# Mutating a nanobody against an ABM domain-containing protein

The target was an ABM domain-containing protein from Pseudomonadota.

Target sequence: MDDFYVLAVLYAKPGREAELREKLRAVVEPSRCDAGNLRYELFEQKDDPRRFVFVEHWENPAAQEAHHTQSEHIRRFQEDGSDAVERVELFYRMTLVS

Starting nanobody (VHH), numbered sequentially rather than by an antibody scheme: QVQLQESGGGLVQPGGSLRLSCAASGFDIGEVMMSWVRQAPGEGREWVSSIFQPLGLRFYAKSVKGRFTIARDNVKNTLYLLMDSLKSDDTAVYYCAKDRGLRKDEFDSWGQGTQVTVSS

Predicted structure:
Amino acid sequence: MDDFYVLAVLYAKPGREAELREKLRAVVEPSRCDAGNLRYELFEQKDDPRRFVFVEHWENPAAQEAHHTQSEHIRRFQEDGSDAVERVELFYRMTLVS
Amino acid sequence: QVQLQESGGGLVQPGGSLRLSCAASGFDIGEVMMSWVRQAPGEGREWVSSIFQPLGLRFYAKSVKGRFTIARDNVKNTLYLLMDSLKSDDTAVYYCAKDRGLRKDEFDSWGQGTQVTVSS
């Protein structure tokens, strides 16, 4: 099986947490409809509202690549929402162990 | 082994444009965060831009935002920096850097650099 998981952590610019939350939320449901998506979830850290976490599951690497390069909802986020992101804190591509 | 080779620098007038290239081997640039960093004479290294696969995120230093564009070609395994509206303050050696993906100032590999000089 070529399936894999993604853990990604984004950190919002100070004072732009609510803006980033709404813009990230807007990509969730459309991303669940992208070909090859098995799981796409957005979390906010309880102790730091600037920190957002994605947990994703994809059938194969090509599906995730197409999601990033071809999906309109991702393109719109890049144009409109990405300015609210101060940094990416973490990115792991993972395989399930158990 | 990891190798990064920058090219495309040169002498250009203010307001001009350049495209820098960074050929990578020994790893897949699509699997990591890639960055451009520059160093002006007598200065420390300054982060310029990073590209990160998830969400197609691209990040720019305030000093270059709107003028520079980071891009990559996964087939050629090559990172680019498209520089427009160049200013004298952009004069520096530009390095391509392989990032660990944890912090933008933590690089584990970079190339030998390419000189960009902006003068009238």

All structures and binding outcomes here were predicted by computer, not measured.

## 1. F52W/Q53D

The F52W/Q53D mutant looked like a worse binder in the predictions than the starting nanobody, which remained the working design. The mutations enlarged an aromatic side chain and added a negative charge in the binder's CDR2 loop. Neither sequence could be placed reliably on the target, so no contact explained the loss.

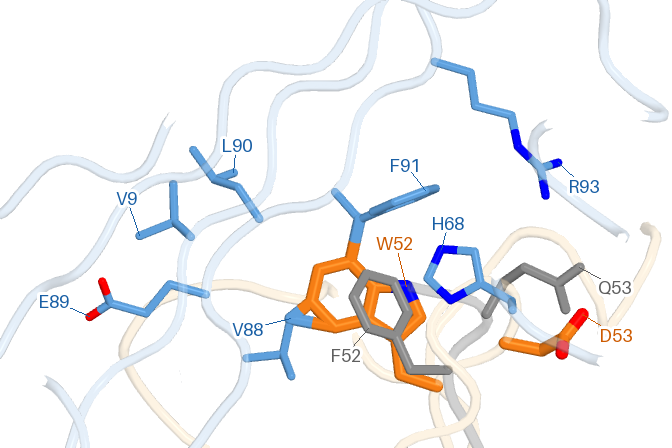
F52W/Q53D near target H68, V88, F91 and R93, with old side chains in gray, new ones in orange and target residues in blue. Throughout, dashed lines are the polar contacts of just the one model drawn; some don't hold up in repeat predictions, and the text doesn't count them.

## 2. P54A

Carrying P54A, the binder formed a predicted interaction that matched that of the working design. Alanine removed the proline ring that restricts the CDR2 backbone while keeping the side chain small and nonpolar. The binding mode stayed uncertain, and the mutation was not kept.

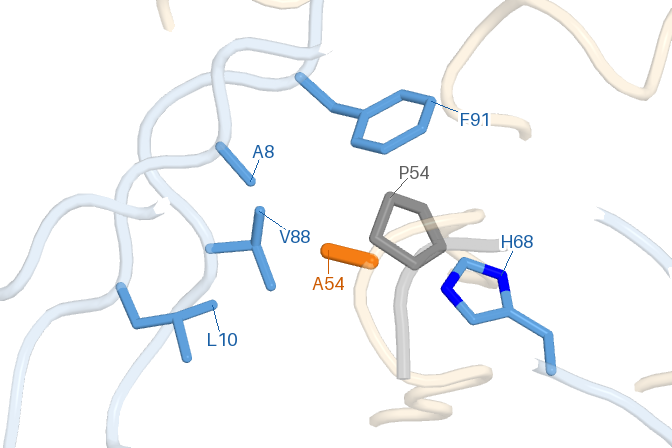
P54A beside target A8, L10, H68 and F91.

## 3. L55Q

The L55Q mutant was expected to bind less tightly than the working design and was dropped. Glutamine put a polar amide where CDR2 had a hydrophobic leucine. With no dependable model of either complex, the cause of the decline remained open.

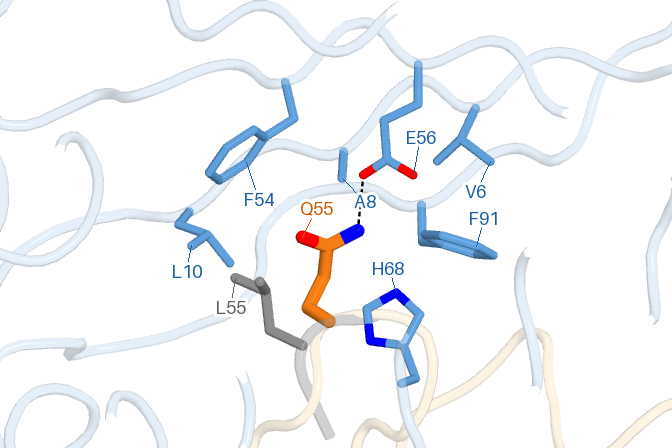
L55Q among target A8, F54, E56 and H68.

## 4. P54G/L57S

Together, P54G/L57S were computed to reduce affinity relative to the working design and were discarded. Glycine allows more backbone motion than proline, and serine offers much less nonpolar surface than leucine. No reliable contacts emerged, and this mutant alone could not separate the two CDR2 changes.

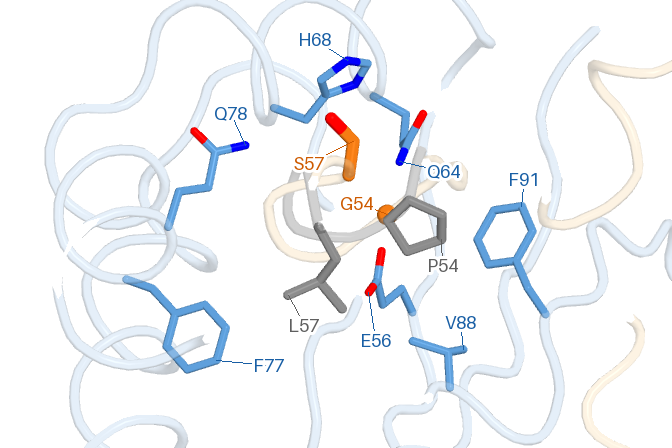
P54G/L57S with target H68, F77, Q78 and F91.

## 5. L57V/L102E

The L57V/L102E mutant appeared a poorer binder than the working design when modelled, so both leucines stayed. It shortened a hydrophobic side chain in CDR2 and replaced another in CDR3 with an acid. Either could have been responsible, since the binder's placement was unresolved.

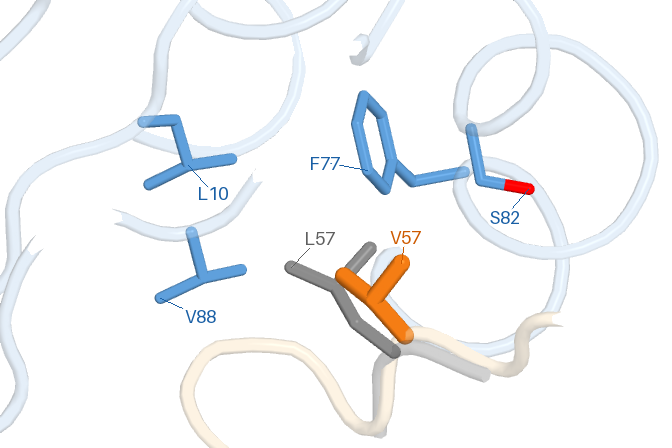
L57V near target L10, F77, S82 and V88.

## 6. L57K

With L57K, the binder's predicted interaction was weaker than that of the working design, and the mutation was rejected. A flexible, positively charged side chain replaced the branched hydrocarbon. Like the paired changes to serine and valine, this suggested a preference for leucine at binder position 57, though no trustworthy contacts showed why.

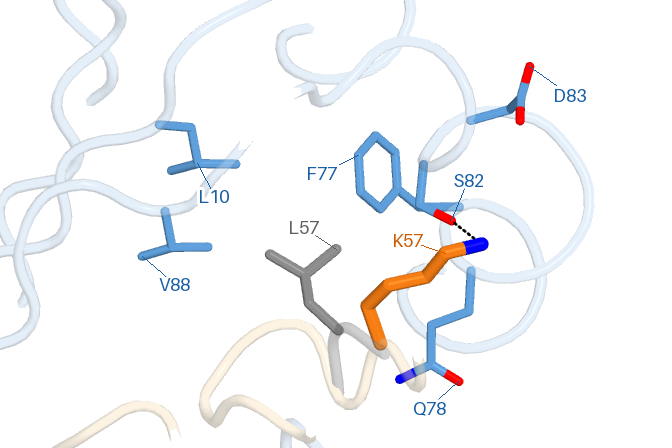
L57K beside target F77, Q78, S82 and D83.

## 7. P54G

The P54G mutant was expected to bind about as well as the working design and was not adopted. Its binding mode was again uncertain. Because glycine alone was tolerated, the loss with P54G/L57S probably came from L57S or from the combination.

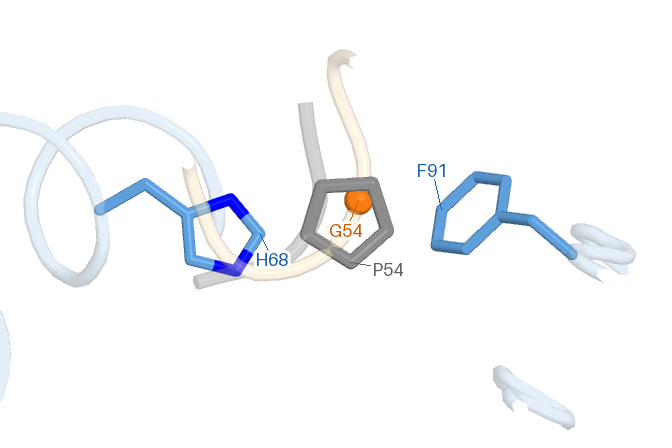
P54G with target H68 and F91.

## 8. L55D/G56Y

The L55D/G56Y pair was predicted to lower affinity compared with the working design and was set aside. It placed an acid and a bulky aromatic ring side by side in CDR2. Without a settled arrangement of the two proteins, neither mutation could be singled out.

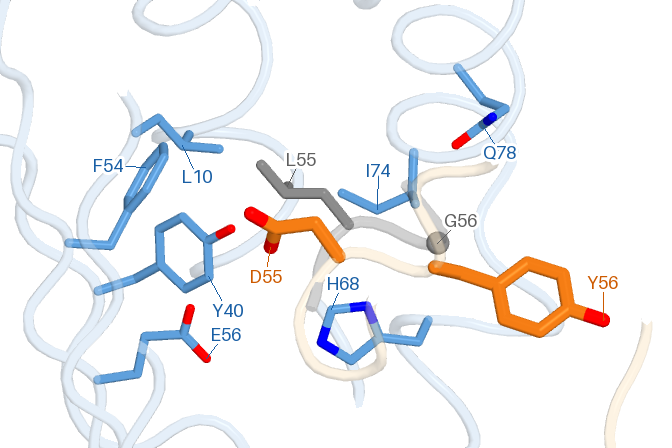
L55D/G56Y among target Y40, F54, E56, H68 and I74.

## 9. L55T

The L55T mutant looked neither better nor worse than the working design in predicted binding. Leucine's contacts had been undefined, whereas the smaller threonine rested against F91 on a target strand. A definable contact did not amount to an improvement, and L55 was retained.

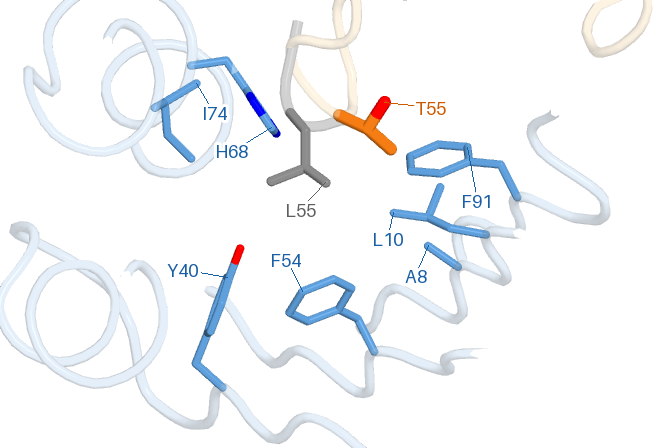
L55T near target A8, L10, H68 and F91.

## 10. L102I

Carrying L102I, the binder made a modelled interaction about as strong as that of the working design, which stayed unchanged. Isoleucine kept this CDR3 position hydrophobic but moved the branch closer to the backbone. It only grazed target V88, E89 and L90, and there were no reliable leucine contacts for comparison.

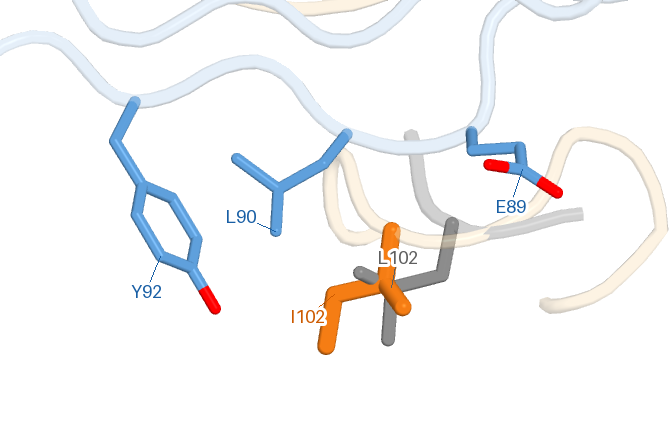
L102I beside target E89, L90 and Y92.

## 11. L55K

The L55K mutant was predicted to hold the target about as tightly as the working design and was not carried forward. Its placement was unclear. Since lysine and threonine were tolerated here while glutamine was not, hydrophobicity alone could not explain the results at binder position 55.

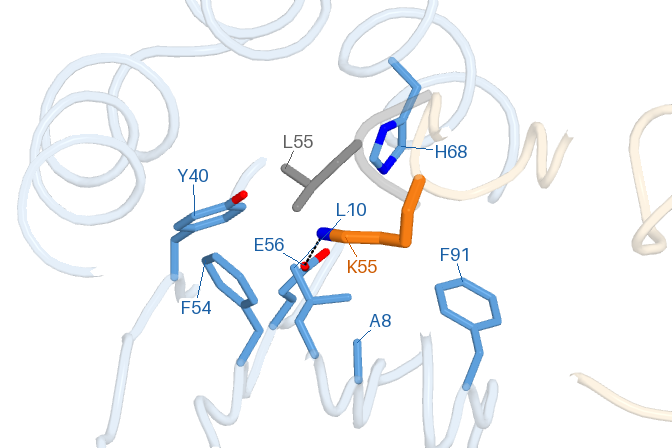
L55K among target Y40, F54, E56 and H68.

## 12. G56S

G56S was computed to enhance affinity over the working design. Where the glycine version had no dependable binding mode, the new CDR2 serine formed a hydrogen bond to the backbone of H68, in a target helix. Serine adds a small hydroxyl and limits backbone freedom, and either feature may have helped seat the loop.

In this complex, binder F52, L55 and L102 all lay against the hydrophobic target strand residues V88 and F91. The G56S mutant became the working design.

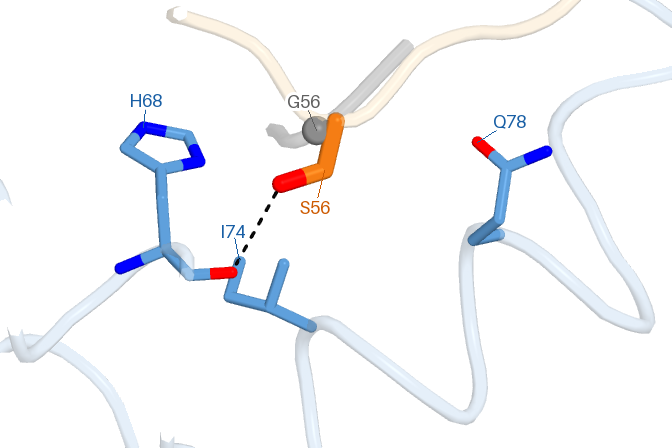
G56S with target H68, I74 and Q78.

## 13. F52D/L55Y

The F52D/L55Y mutant looked like a far worse binder than the working design in the predictions and was rejected. Binder F52 had covered target V88 and F91, and L55 had met both of those and target A8. Afterwards, the binder could no longer be placed with confidence. An acid may have suited that nonpolar patch poorly, or tyrosine may have crowded it, but the effects were not separated.

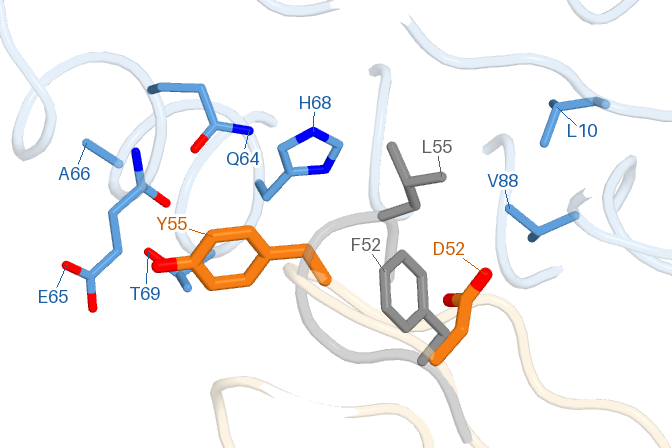
F52D/L55Y laid onto the earlier design's pose, near target L10, Q64, H68, T69 and V88.

## 14. F59Y

With F59Y, the computed interaction was weaker than that of the working design, so phenylalanine stayed. This CDR2 ring had packed against V85 in a target loop, while tyrosine only brushed target S82 and V85. The binder shifted: its L55 left target A8, V88 and F91 for F77, and its P54 and L57 picked up target V88 and S82, respectively. The added hydroxyl may have been hard to accommodate in the earlier arrangement.

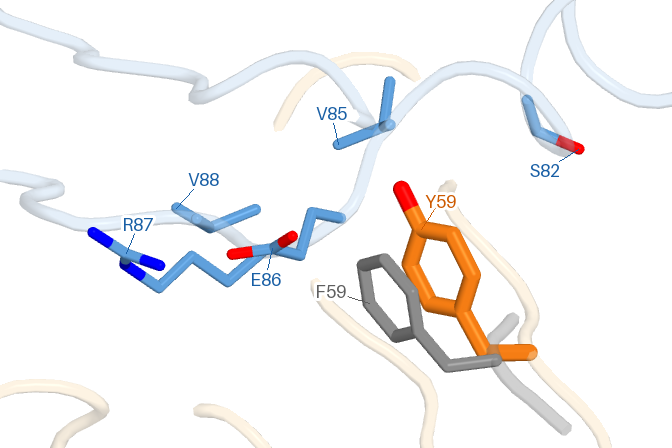
F59Y beside target S82, V85, E86 and V88.

## 15. P54G with S56 in place

The P54G mutant, now made alongside S56, was expected to bind less tightly than the working design and was dropped. Proline had leaned on target F91 and made a backbone hydrogen bond to target H68, whereas glycine scarcely reached H68. Binder L55 and L102 lost their packing against target V88, and L102 also lost target L90, although binder Q53 gained a hydrogen bond to target R93. A formerly neutral mutation had become costly, perhaps because the loop now had an organized interface to lose.

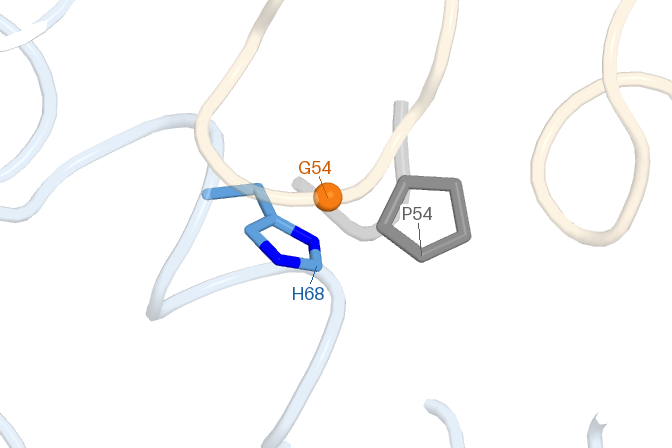
P54G near target H68, with the old binder laid onto the new pose.

## 16. S56T/L102I

S56T/L102I was modelled as reducing affinity relative to the working design, and neither mutation was kept. Threonine lost serine's hydrogen bond and only skimmed target H68 and Q78. Isoleucine retained target L90 but gave up V88 and F91.

The binder moved, pulling its L55 off target A8, V88 and F91, while its Q53 gained target Q64 and F91 and its P54 gained target A8. Both new side chains branch next to the backbone and may have fitted awkwardly, but neither was tested alone in this background.

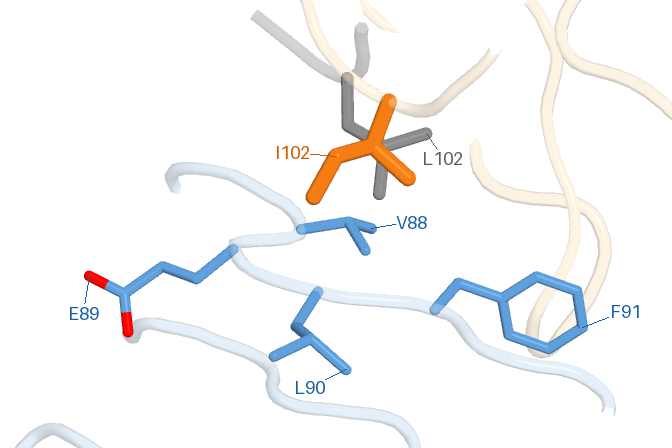
L102I with target V88, E89, L90 and F91.

## 17. P54Y

The P54Y mutant emerged as a far better predicted binder than the working design. Proline had offered a backbone hydrogen bond to target H68 and packing against F91. Tyrosine nestled among target A8, L10, F54, E56, H68 and F91, and hydrogen-bonded to target E56. This pocket, built mostly from strands, plausibly suited a large ring with a polar tip.

Binder L55 moved from target A8, V88 and F91 to F77 and took over the backbone hydrogen bond to H68, while binder L57 gained target S82. P54Y joined G56S in the working design.

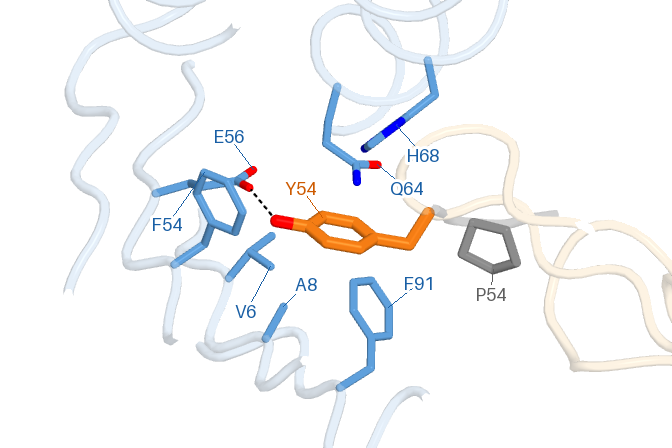
P54Y among target A8, F54, E56, H68 and F91.

## 18. F59W/K104R

Carrying F59W/K104R, the binder formed a stronger predicted interaction than the working design did. Binder F59 had by now lain along target V85, E86, R87 and V88. Tryptophan kept the packing against V88 and hydrogen-bonded to the backbone of V85 and E86. In CDR3, lysine had made only glancing contact with target E86, whereas arginine hydrogen-bonded to its backbone.

Both new side chains carry NH donors that may have reached backbone carbonyls more readily. Their separate contributions were unknown, and both entered the working design.

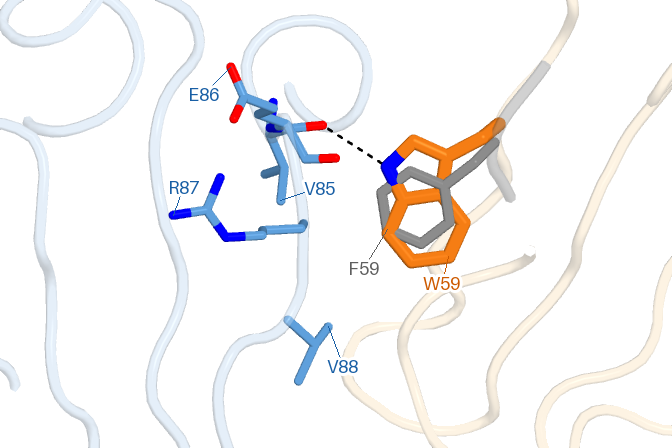
F59W beside target V85, E86, R87 and V88.

## 19. F52R

The F52R mutant was expected to bind far less tightly than the working design and was discarded. Arginine still lay against target V88 and F91, but brought a charge to a nonpolar surface, which probably carried a penalty. Elsewhere, binder S56 lost its hydrogen bond to target H68, and binder R58 and L102 lost their packing against target Q78 and L90, respectively. A new contact between binder Q53 and target T69 did not appear to compensate.

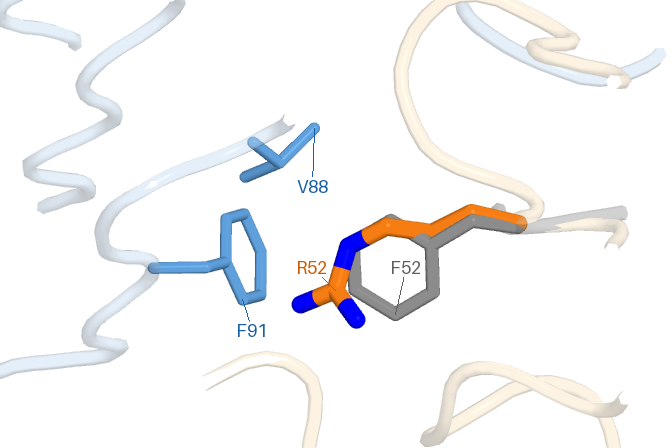
F52R with target V88 and F91.

## The resulting design

The best design overall carried P54Y/G56S/F59W/K104R. It was predicted to bind far better than the starting nanobody, although its interface was modelled with only moderate confidence.

Final sequence: QVQLQESGGGLVQPGGSLRLSCAASGFDIGEVMMSWVRQAPGEGREWVSSIFQYLSLRWYAKSVKGRFTIARDNVKNTLYLLMDSLKSDDTAVYYCAKDRGLRRDEFDSWGQGTQVTVSS

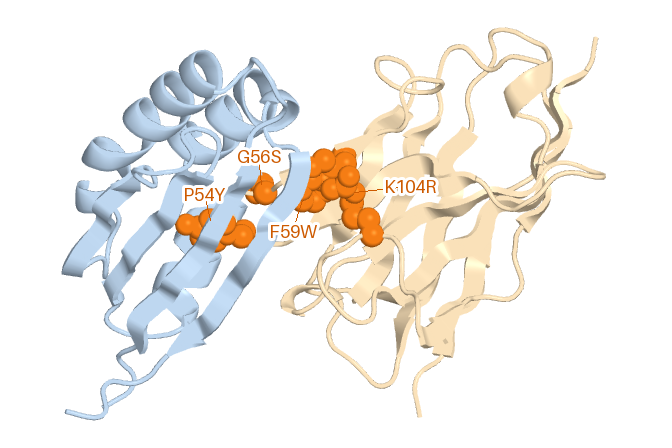
The whole final complex, with the target in pale blue, the binder in pale orange and side chains that differ from the start as orange spheres.

## What this target wants from a binder

The predictions favored an interface carried mainly by CDR2. The largest gain came from tyrosine at binder position 54, which occupied the pocket lined by target A8, L10, F54, H68 and F91 and hydrogen-bonded to target E56. Around it, they favored phenylalanine at 52 against target V88 and F91, and a small serine at 56 to engage the backbone of target H68. Tryptophan at 59 and arginine at 104 were favored as a pair, bonding to the target backbone around E86.

Binder leucines 55, 57 and 102 supplied packing against target H68 and F77, S82 and V85, and L90, respectively. Binder E31 and framework K65 formed salt bridges with target R93 and D83, though K65 also sat near the like-charged target K13, and neither binder position was tested.

The predictions argued against charge at binder position 52, replacing leucine at 57, and glycine at 54 once S56 was present. Even conservative changes such as F59Y and S56T/L102I lowered predicted binding, so chemical similarity was no guarantee that a side chain would keep its contacts.